# Tuning a minibinder against a BlaI/MecI/CopY family regulator

Our starting design was an 80-residue minibinder that laid three helices against a BlaI/MecI/CopY family transcriptional regulator from Bacillota. All the structures I'll describe were computed, as was every verdict on whether a change strengthened, weakened or preserved binding.

Here is the target: MKIEELPITELTIMKIIWDADRPMQLADIYAQTKDVYNKKWQYQTVSTYIRSLVRRGFLHMKQAGRAYDYTPAISEEAYLESIMGYMADFWGKKSLLCLASNLRENEQLTDEEIREIEEILDESEQQ

And here is the starting binder: MKEVFEMIRPFLRFLLLMSEPKHAKVVDFRLERVDEVEKMDSEAQRKAAVEGIKEMIDFLSGNLVLTDENGNPVPFKKKQ

Predicted starting complex, target first:
Amino acid sequence: MKIEELPITELTIMKIIWDADRPMQLADIYAQTKDVYNKKWQYQTVSTYIRSLVRRGFLHMKQAGRAYDYTPAISEEAYLESIMGYMADFWGKKSLLCLASNLRENEQLTDEEIREIEEILDESEQQ
Amino acid sequence: MKEVFEMIRPFLRFLLLMSEPKHAKVVDFRLERVDEVEKMDSEAQRKAAVEGIKEMIDFLSGNLVLTDENGNPVPFKKKQ
């Protein structure tokens, strides 16, 4: 199953909820964005992000009295597996060198920048 | 250049999820920086691309160190 890539703002909210490992309410999530992540987001902005995550299938919303409990609809493990699959194709040392060489041919990196990357890769391989 | 940022973003998202909460804000800041730099000129983008590639290589070698918002080095630490 292919899982949609989240913008950083919504991913931070999911990180908060996944780390809590229990249902959370908007006020608790908002406090974490402010106190742990030093975000300057308004309460309503966080509410809007949460509703987007529910609509997109990342969160379940369940009424709990006057408020809603939010729980993950997609587990952290499932999301990690999705992004690890994409990275396996691109994230090996040899794949990084190929990418750097391609950028060199397209003049998007200087020869010095390519040499710097190659030196780091050579050092890593000798371990 | 767009290819490099499309590799850096998933990598940093992965680091965010793998980091301890106290280190997660450093990774979160780094992700916001990537989005800002992608809108800048080609010189800024080149520097960010080199930095991102070096970070990925350092991670594979077990030597990743991130730079916090104050410019201080923070060794990457996985949760658990």
């Amino acid at each position: 199953m292919k899982i949609e890539e989240l913008p950083i703002t919504e991913l931070t909210i999911m990180k908060i909820i996944w780390d809590a490992d229990r249902p959370m309410q908007l006020a608790d999530i908002y406090a974490q964005t402010k106190d742990v992540y030093n975000k300057k987001w308004q309460y309503q902005t966080v509410s809007t992000y949460i509703r987007s995550l529910v609509r997109r299938g990342f969160l379940h919303m369940k009424q709990a009295g006057r408020a809603y409990d939010y729980t993950p609809a997609i587990s952290e493990e499932a999301y990690l597996e999705s992004i690890m699959g994409y990275m396996a194709d691109f994230w090996g040392k040899k794949s990084l060198l190929c990418l750097a060489s391609n950028l060199r041919e397209n003049e998007q990196l200087t020869d010095e920048e390519i040499r710097e990357i190659e030196e780091i890769l050579d050092e890593s391989e000798q371990q | 250049m767009k290819e490099v940022f499309e590799m850096i973003r998933p990598f940093l998202r992965f680091l965010l999820l793998m980091s301890e909460p106290k280190h997660a804000k450093v990774v979160d800041f780094r992700l916001e920086r990537v989005d800002e730099v992608e809108k800048m000129d080609s010189e800024a983008q080149r520097k960010a691309a080199v930095e991102g590639i070096k970070e990925m290589i350092d991670f594979l070698s077990g030597n990743l160190v991130l730079t916090d918002e104050n410019g201080n080095p923070v060794p990457f630490k996985k949760k658990q």

The binder's first helix ran across a largely hydrophobic surface that included target L11, L80, M87 and W91. Its second helix met target I8, Y37 and K39, and its third lay along the target's C-terminal stretch, from Q108 to S124. A script chose the substitutions, applying each set to the best design so far, which I'll call the parent.

## Trial 1: S19D + L60V

Taken together, S19D + L60V gave a variant that was predicted to bind less tightly than the parent. Binder S19, in a loop, had hydrogen-bonded through its backbone to target K15, while binder L60 grazed target W91, G92, K93 and L96. The variant could not be placed reliably, so I can't say whether the added charge or the shorter side chain mattered more.

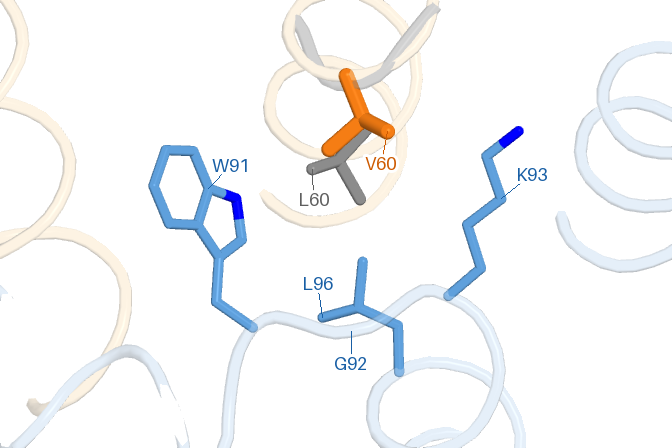
L60V, with the variant laid onto the parent's pose, shows the old side chain in gray, the new in orange and target W91, G92, K93 and L96 in blue. In every panel, a dashed line is a polar contact in that particular model; the discussion ignores those that don't recur across predictions.

## Trial 2: D58L

Applied to this binder, D58L was predicted to be detrimental. Binder D58, on the third helix, had only brushed target I120. Leucine might seem a natural neighbor for isoleucine, but no dependable complex emerged, and that faint original contact doesn't explain why.

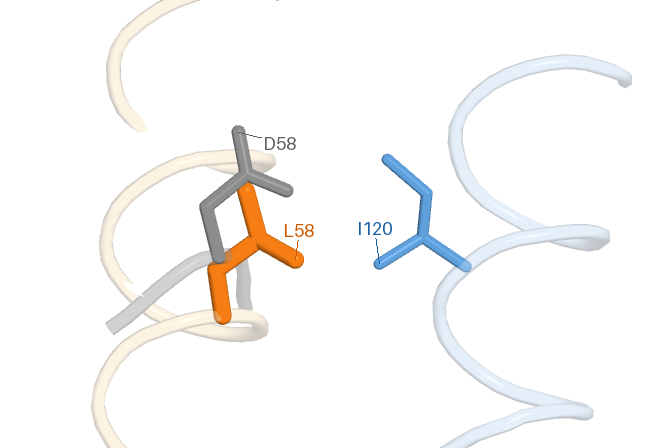
D58L is shown beside target I120.

## Trial 3: E3A + F11M

The computed effect of E3A + F11M on binding was negative. On the first helix, binder E3 had just reached target L99, and binder F11 had rested against target W91. The variant's position was uncertain. Giving up an aromatic partner for the tryptophan was a plausible cost, though the two changes weren't separated here.

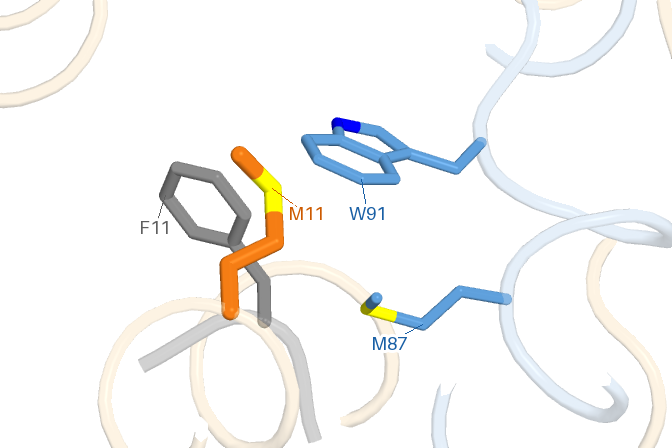
F11M, with the variant laid onto the parent's pose, is shown near target M87 and W91.

## Trial 4: D28S

If D28S were made, binding would be expected to stay about the same. Binder D28, on the second helix, had touched target Y37, hydrogen-bonded to T12 and formed a salt bridge with K39. Serine hydrogen-bonded to both T12 and K39, suggesting that a small polar group could stand in for the charge. Farther off, binder S61 lost its hydrogen bond to target S124. The parent stayed.

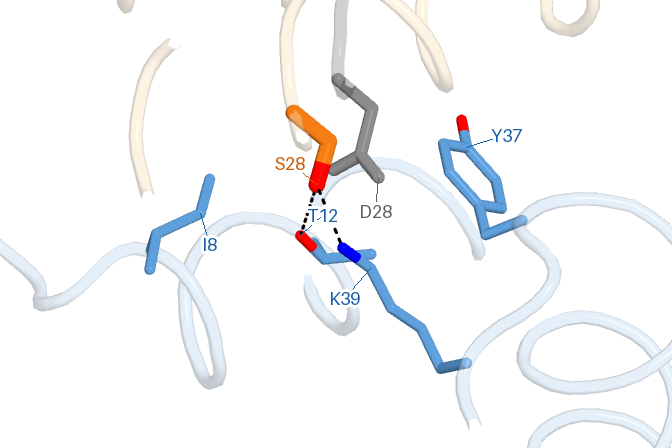
D28S is shown among target I8, T12, Y37 and K39.

## Trial 5: P10Q

If I had to sum up the prediction for P10Q in a word, it'd be worse. Binder P10, in the first helix, had sat at the edge of target I83 and M87, and the glutamine variant had no trustworthy placement. Perhaps a longer, polar side chain suited that greasy spot poorly, or proline helped shape the helix.

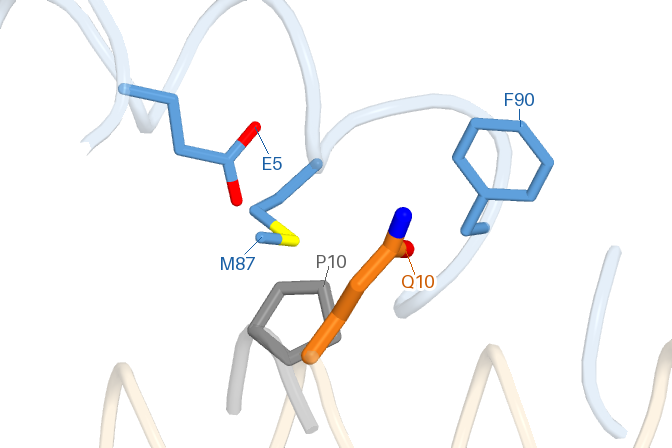
P10Q is shown with target E5, M87 and F90.

## Trial 6: I57A

Where I57A was made, predicted affinity was preserved. Binder I57, on the third helix, had leaned against target I120 and L121, and alanine still reached both. Binder V50, I53 and D58 gained contact with target L109, L99 and I120 respectively, while the hydrogen bond from binder S61 to target S124 disappeared. The neighbors may have made up for the missing bulk. Again the parent stayed.

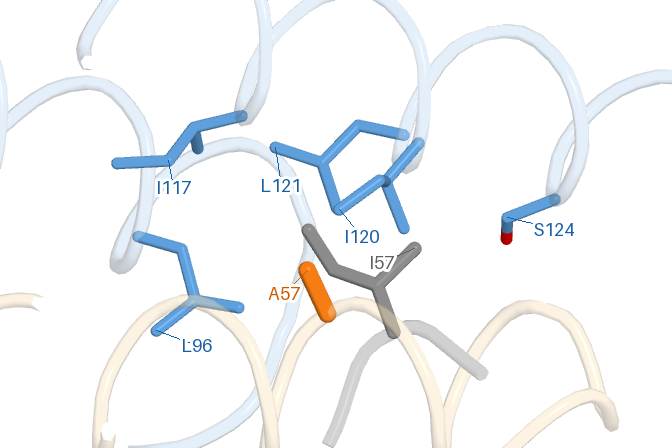
I57A is shown with target L96, I117, I120, L121 and S124.

## Trial 7: I57L

Taken alone, the I57L variant was predicted to bind more tightly than the parent. Leucine kept isoleucine's contacts with target I120 and L121 and added K93 and L96. Since alanine had done as well as isoleucine, I'd infer that shape mattered more than bulk: leucine branches farther from the backbone and could reach surface that the other two missed. This variant became the parent.

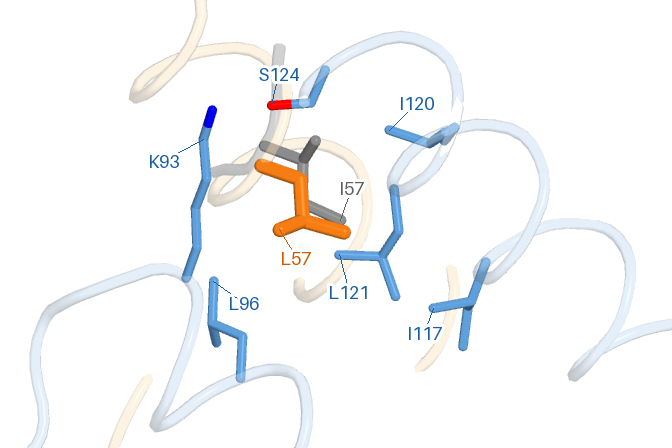
I57L is shown with target K93, L96, I117, I120, L121 and S124.

## Trial 8: V4A + L16M + D28S

Applied together, V4A + L16M + D28S were predicted to be beneficial. Alanine at binder position 4 retreated from target L99 and L103, where valine had nestled. At binder position 16, methionine kept leucine's contact with target L11 and its backbone hydrogen bond to K15, and spread its flexible chain over I8, T12 and K15. Binder S28 traded the aspartate's interactions for contact with target I8 and a hydrogen bond to K39.

Nearby, binder F29 picked up target N38 and K39, and binder E32 met I8, although binder P21 drew away from target D19. Methionine's wider reach is a tempting explanation, with D28S neutral earlier, but L16M was never tested alone. All three substitutions were carried forward.

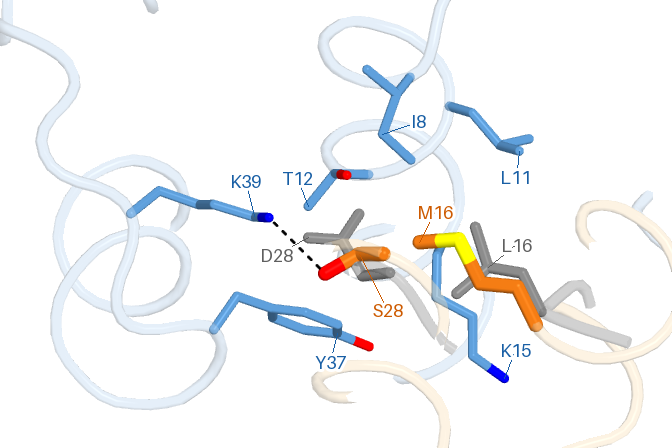
L16M and D28S are shown among target I8, L11, T12, K15, Y37 and K39.

## Trial 9: L17Q + E69L

The computed effect of L17Q + E69L was strongly negative. Binder L17, on the first helix, had been tucked among target K15, W18, Y79 and L80, with a backbone hydrogen bond to K15. Binder E69, in a loop, had merely skimmed target N38. No credible binding arrangement came out. I suspect the polar amide in that hydrophobic nook, but the pair doesn't establish it.

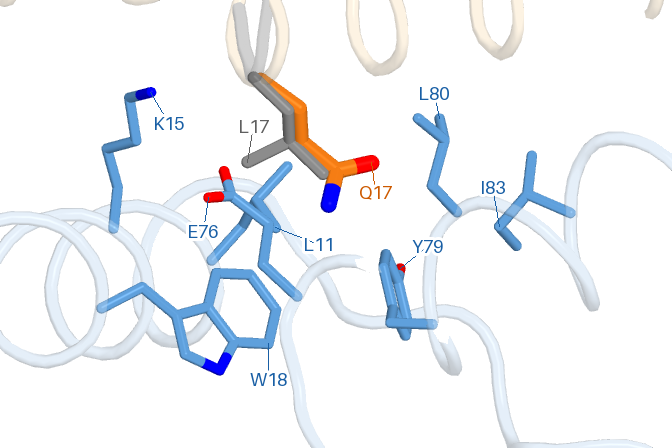
L17Q is shown with target L11, K15, W18, Y79 and L80 among its neighbors.

## Trial 10: R13Y

If R13Y were made, binding would be expected to suffer severely. Binder R13, on the first helix, had lain against target E5 and L11, forming a salt bridge with E5 and a hydrogen bond to the backbone of L6. The tyrosine variant couldn't be positioned with confidence. Tyrosine has neither the positive charge nor the flexible reach of arginine, which likely accounted for the loss.

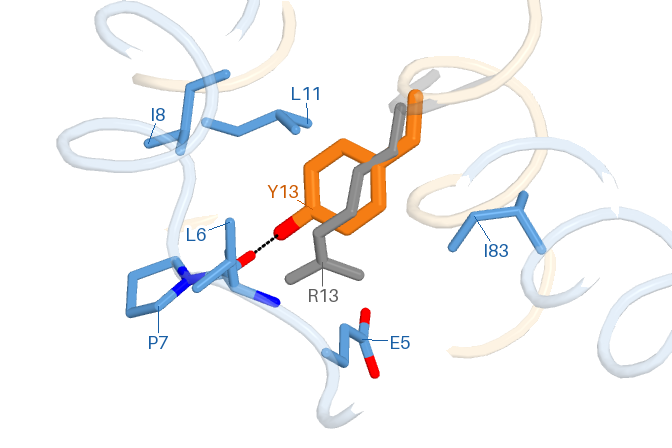
R13Y is shown with target E5, L6, P7, I8, L11 and I83.

## Trial 11: R13Y + L60I

In a couple of words, the prediction for R13Y + L60I was much worse. Besides removing the arginine that held target E5 and L6, this altered binder L60, which by now sat against target W91, G92 and K93. The complex again remained unresolved. R13Y alone had already produced a large drop, so we learned only that isoleucine didn't rescue it.

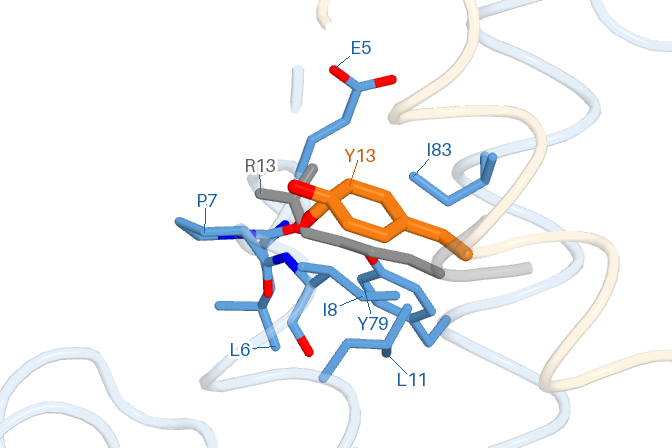
R13Y is shown with target E5, L6, L11, Y79 and I83 among its neighbors.

## Trial 12: L31I

Where L31I was made, predicted affinity climbed. Binder position 31, on the second helix, touched target I8 both before and after, and the only other contact change was that binder R46 let go of target Q108. The contacts don't explain the gain, though isoleucine's branching may have fitted I8 more snugly. This became the parent.

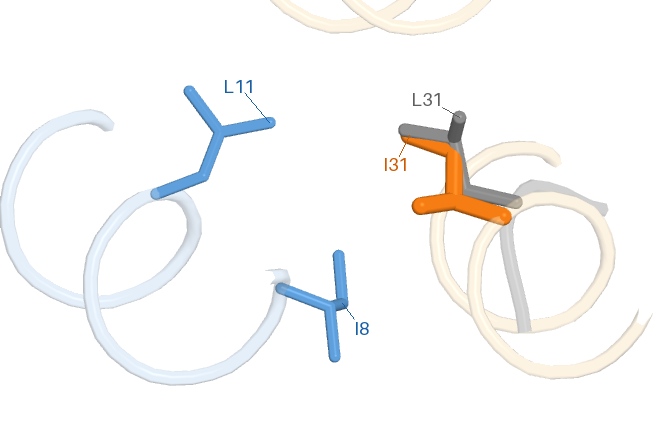
L31I is shown beside target I8 and L11.

## Trial 13: F11L

Taken alone, the F11L variant was predicted to bind far less tightly than the parent. Binder F11 had been resting on target W91, and with leucine there was no reliable model of the complex. Along with the earlier methionine variant, this suggested that being hydrophobic wasn't enough here, and that the tryptophan favored a broad, flat ring.

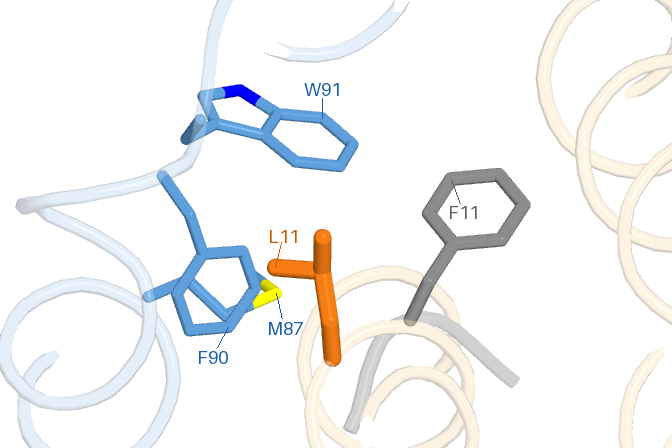
F11L, with the variant laid onto the parent's pose, is shown near target M87, F90 and W91.

## Trial 14: M18Q + K25E

Applied to this binder, M18Q + K25E was predicted to help. Binder position 18 only grazed target L80, as methionine or as glutamine. On the second helix, binder K25 had touched target Y37 and N38; glutamate kept Y37 and hydrogen-bonded to N38. An acid might also be more comfortable near target K39.

Elsewhere, binder R9 met target E5, and binder R46 regained Q108. Binder K77 lost salt bridges to target D19 and E76, but also moved away from the like charge of K15. I can't divide the credit between the substitutions, and both were carried forward.

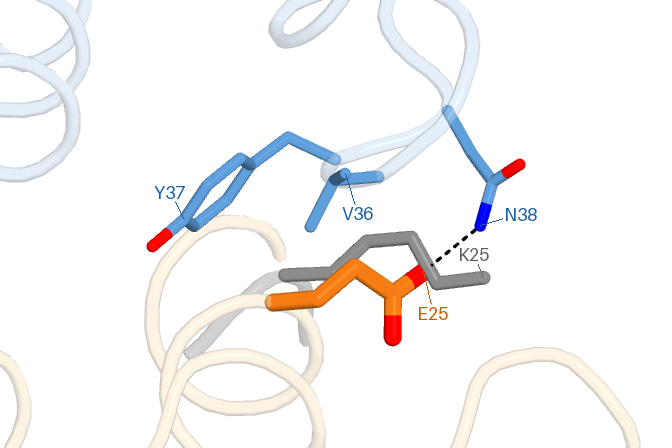
K25E is shown with target V36, Y37 and N38.

## Trial 15: R46K + P73S

The computed effect of R46K + P73S was negative. Binder R46, on the third helix, had stretched across target Q108, L109 and E113, making a salt bridge with E113. Lysine retained only Q108. Binder position 73, in a strand, had no consistent contact either way. Binder M7 gained target L96, while binder M56 lost W91. The missing salt bridge was a possible cause, though the proline had changed too.

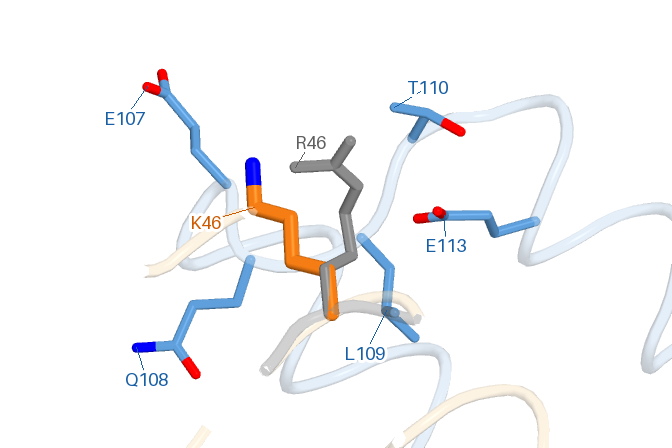
R46K is shown with target E107, Q108, L109, T110 and E113.

## Trial 16: K22E + R46K

If K22E + R46K were made, binding would be expected to weaken. Binder position 22, on the second helix, never engaged the target consistently with either charge. This time the lysine at 46 touched only target L109, again without the salt bridge to E113, and binder L57 slipped off target K93.

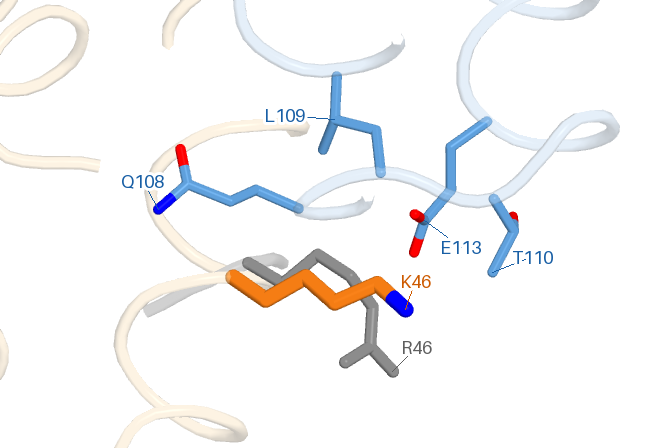
R46K is shown with target Q108, L109, T110 and E113.

## Trial 17: R46K

In a word, the prediction for R46K by itself was worse. Lysine kept no lasting hold on the target, and binder M7, K54 and M56 lost contact with target L99, I120 and W91 respectively. So this substitution was enough to cause a predicted decline. In every lysine variant the charge survived but the bridge to target E113 did not, suggesting that arginine's length and broad guanidinium group mattered.

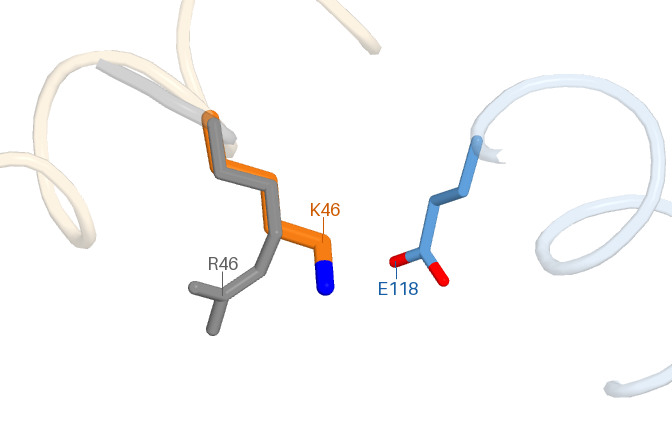
R46K, with the old binder laid onto the new pose, is shown with target E118.

## Trial 18: I31V

Where I31V was made, predicted affinity slipped. Valine still touched target I8, while binder R9 lost contact with target E5. With isoleucine ahead of both leucine and valine, the site may have favored both branching near the backbone and isoleucine's extra carbon, though the contacts alone don't distinguish the three.

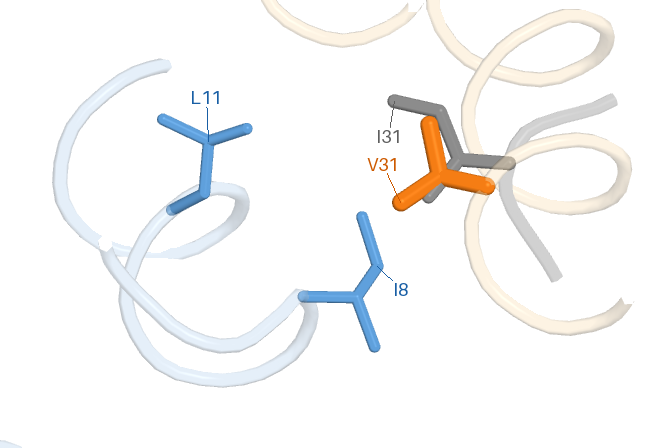
I31V is shown beside target I8 and L11.

## Trial 19: P10V + P21L + K54Y

Taken together, P10V + P21L + K54Y gave a variant that was expected to bind far less tightly than the parent. Binder P10 had by now settled against target Y86 and M87, and binder P21 lightly touched target D19, V36 and Y37. Binder K54 had lain against target I120 and formed a salt bridge with E116, which tyrosine cannot make. Replacing two prolines could also have altered the backbone. Without a dependable structure, I can't single out a cause.

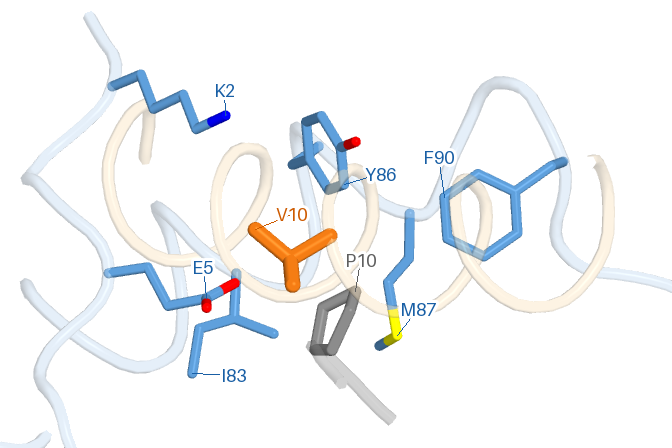
P10V, with the variant laid onto the parent's pose, is shown with target I83, Y86, M87 and F90 among its neighbors.

## What this target wants from a binder

The best design overall came from trial 14 and carried V4A + L16M + M18Q + K25E + D28S + L31I + I57L. It was predicted to bind far better than the start, with a confidently modelled interface.

Here is its sequence: MKEAFEMIRPFLRFLMLQSEPKHAEVVSFRIERVDEVEKMDSEAQRKAAVEGIKEMLDFLSGNLVLTDENGNPVPFKKKQ

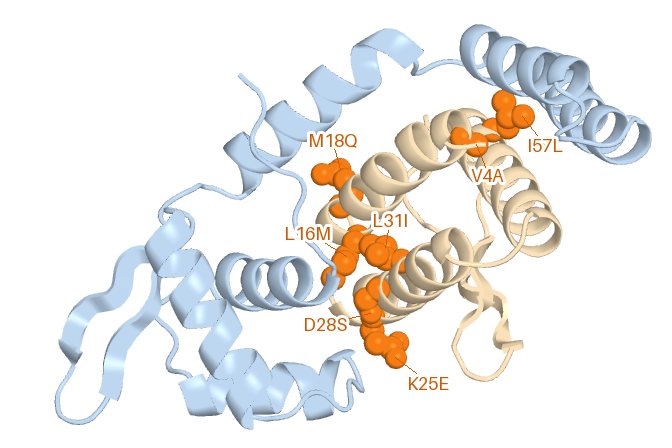
The whole final complex shows the target in pale blue, the binder in pale orange and the side chains that differ from the start as orange spheres.

Let me leave you with what the predictions favored. On the binder's first helix, they favored an aromatic F11 against target W91, and arginine at 13 for target E5 and the backbone of L6. The best design also kept proline at 10 and put hydrophobic M16 and L17 on the patch spanning target I8, L11, W18, Y79 and L80, although those two positions were varied only in combination with others.

On the second helix, they favored isoleucine at 31 against target I8, with polar partners beside it: binder E25 for target N38, and S28 and E32 for K39. Position 28 did not appear to need a charge. On the third, they favored arginine at 46 for target E113, and leucine at 57 to bridge target K93, L96 and I120.

The single substitutions they argued against were P10Q, F11L, R13Y, I31V, R46K and D58L. Several of those preserved charge or hydrophobicity, so I'd expect this target to reward side chains that match its surface in shape and reach as well as in chemistry.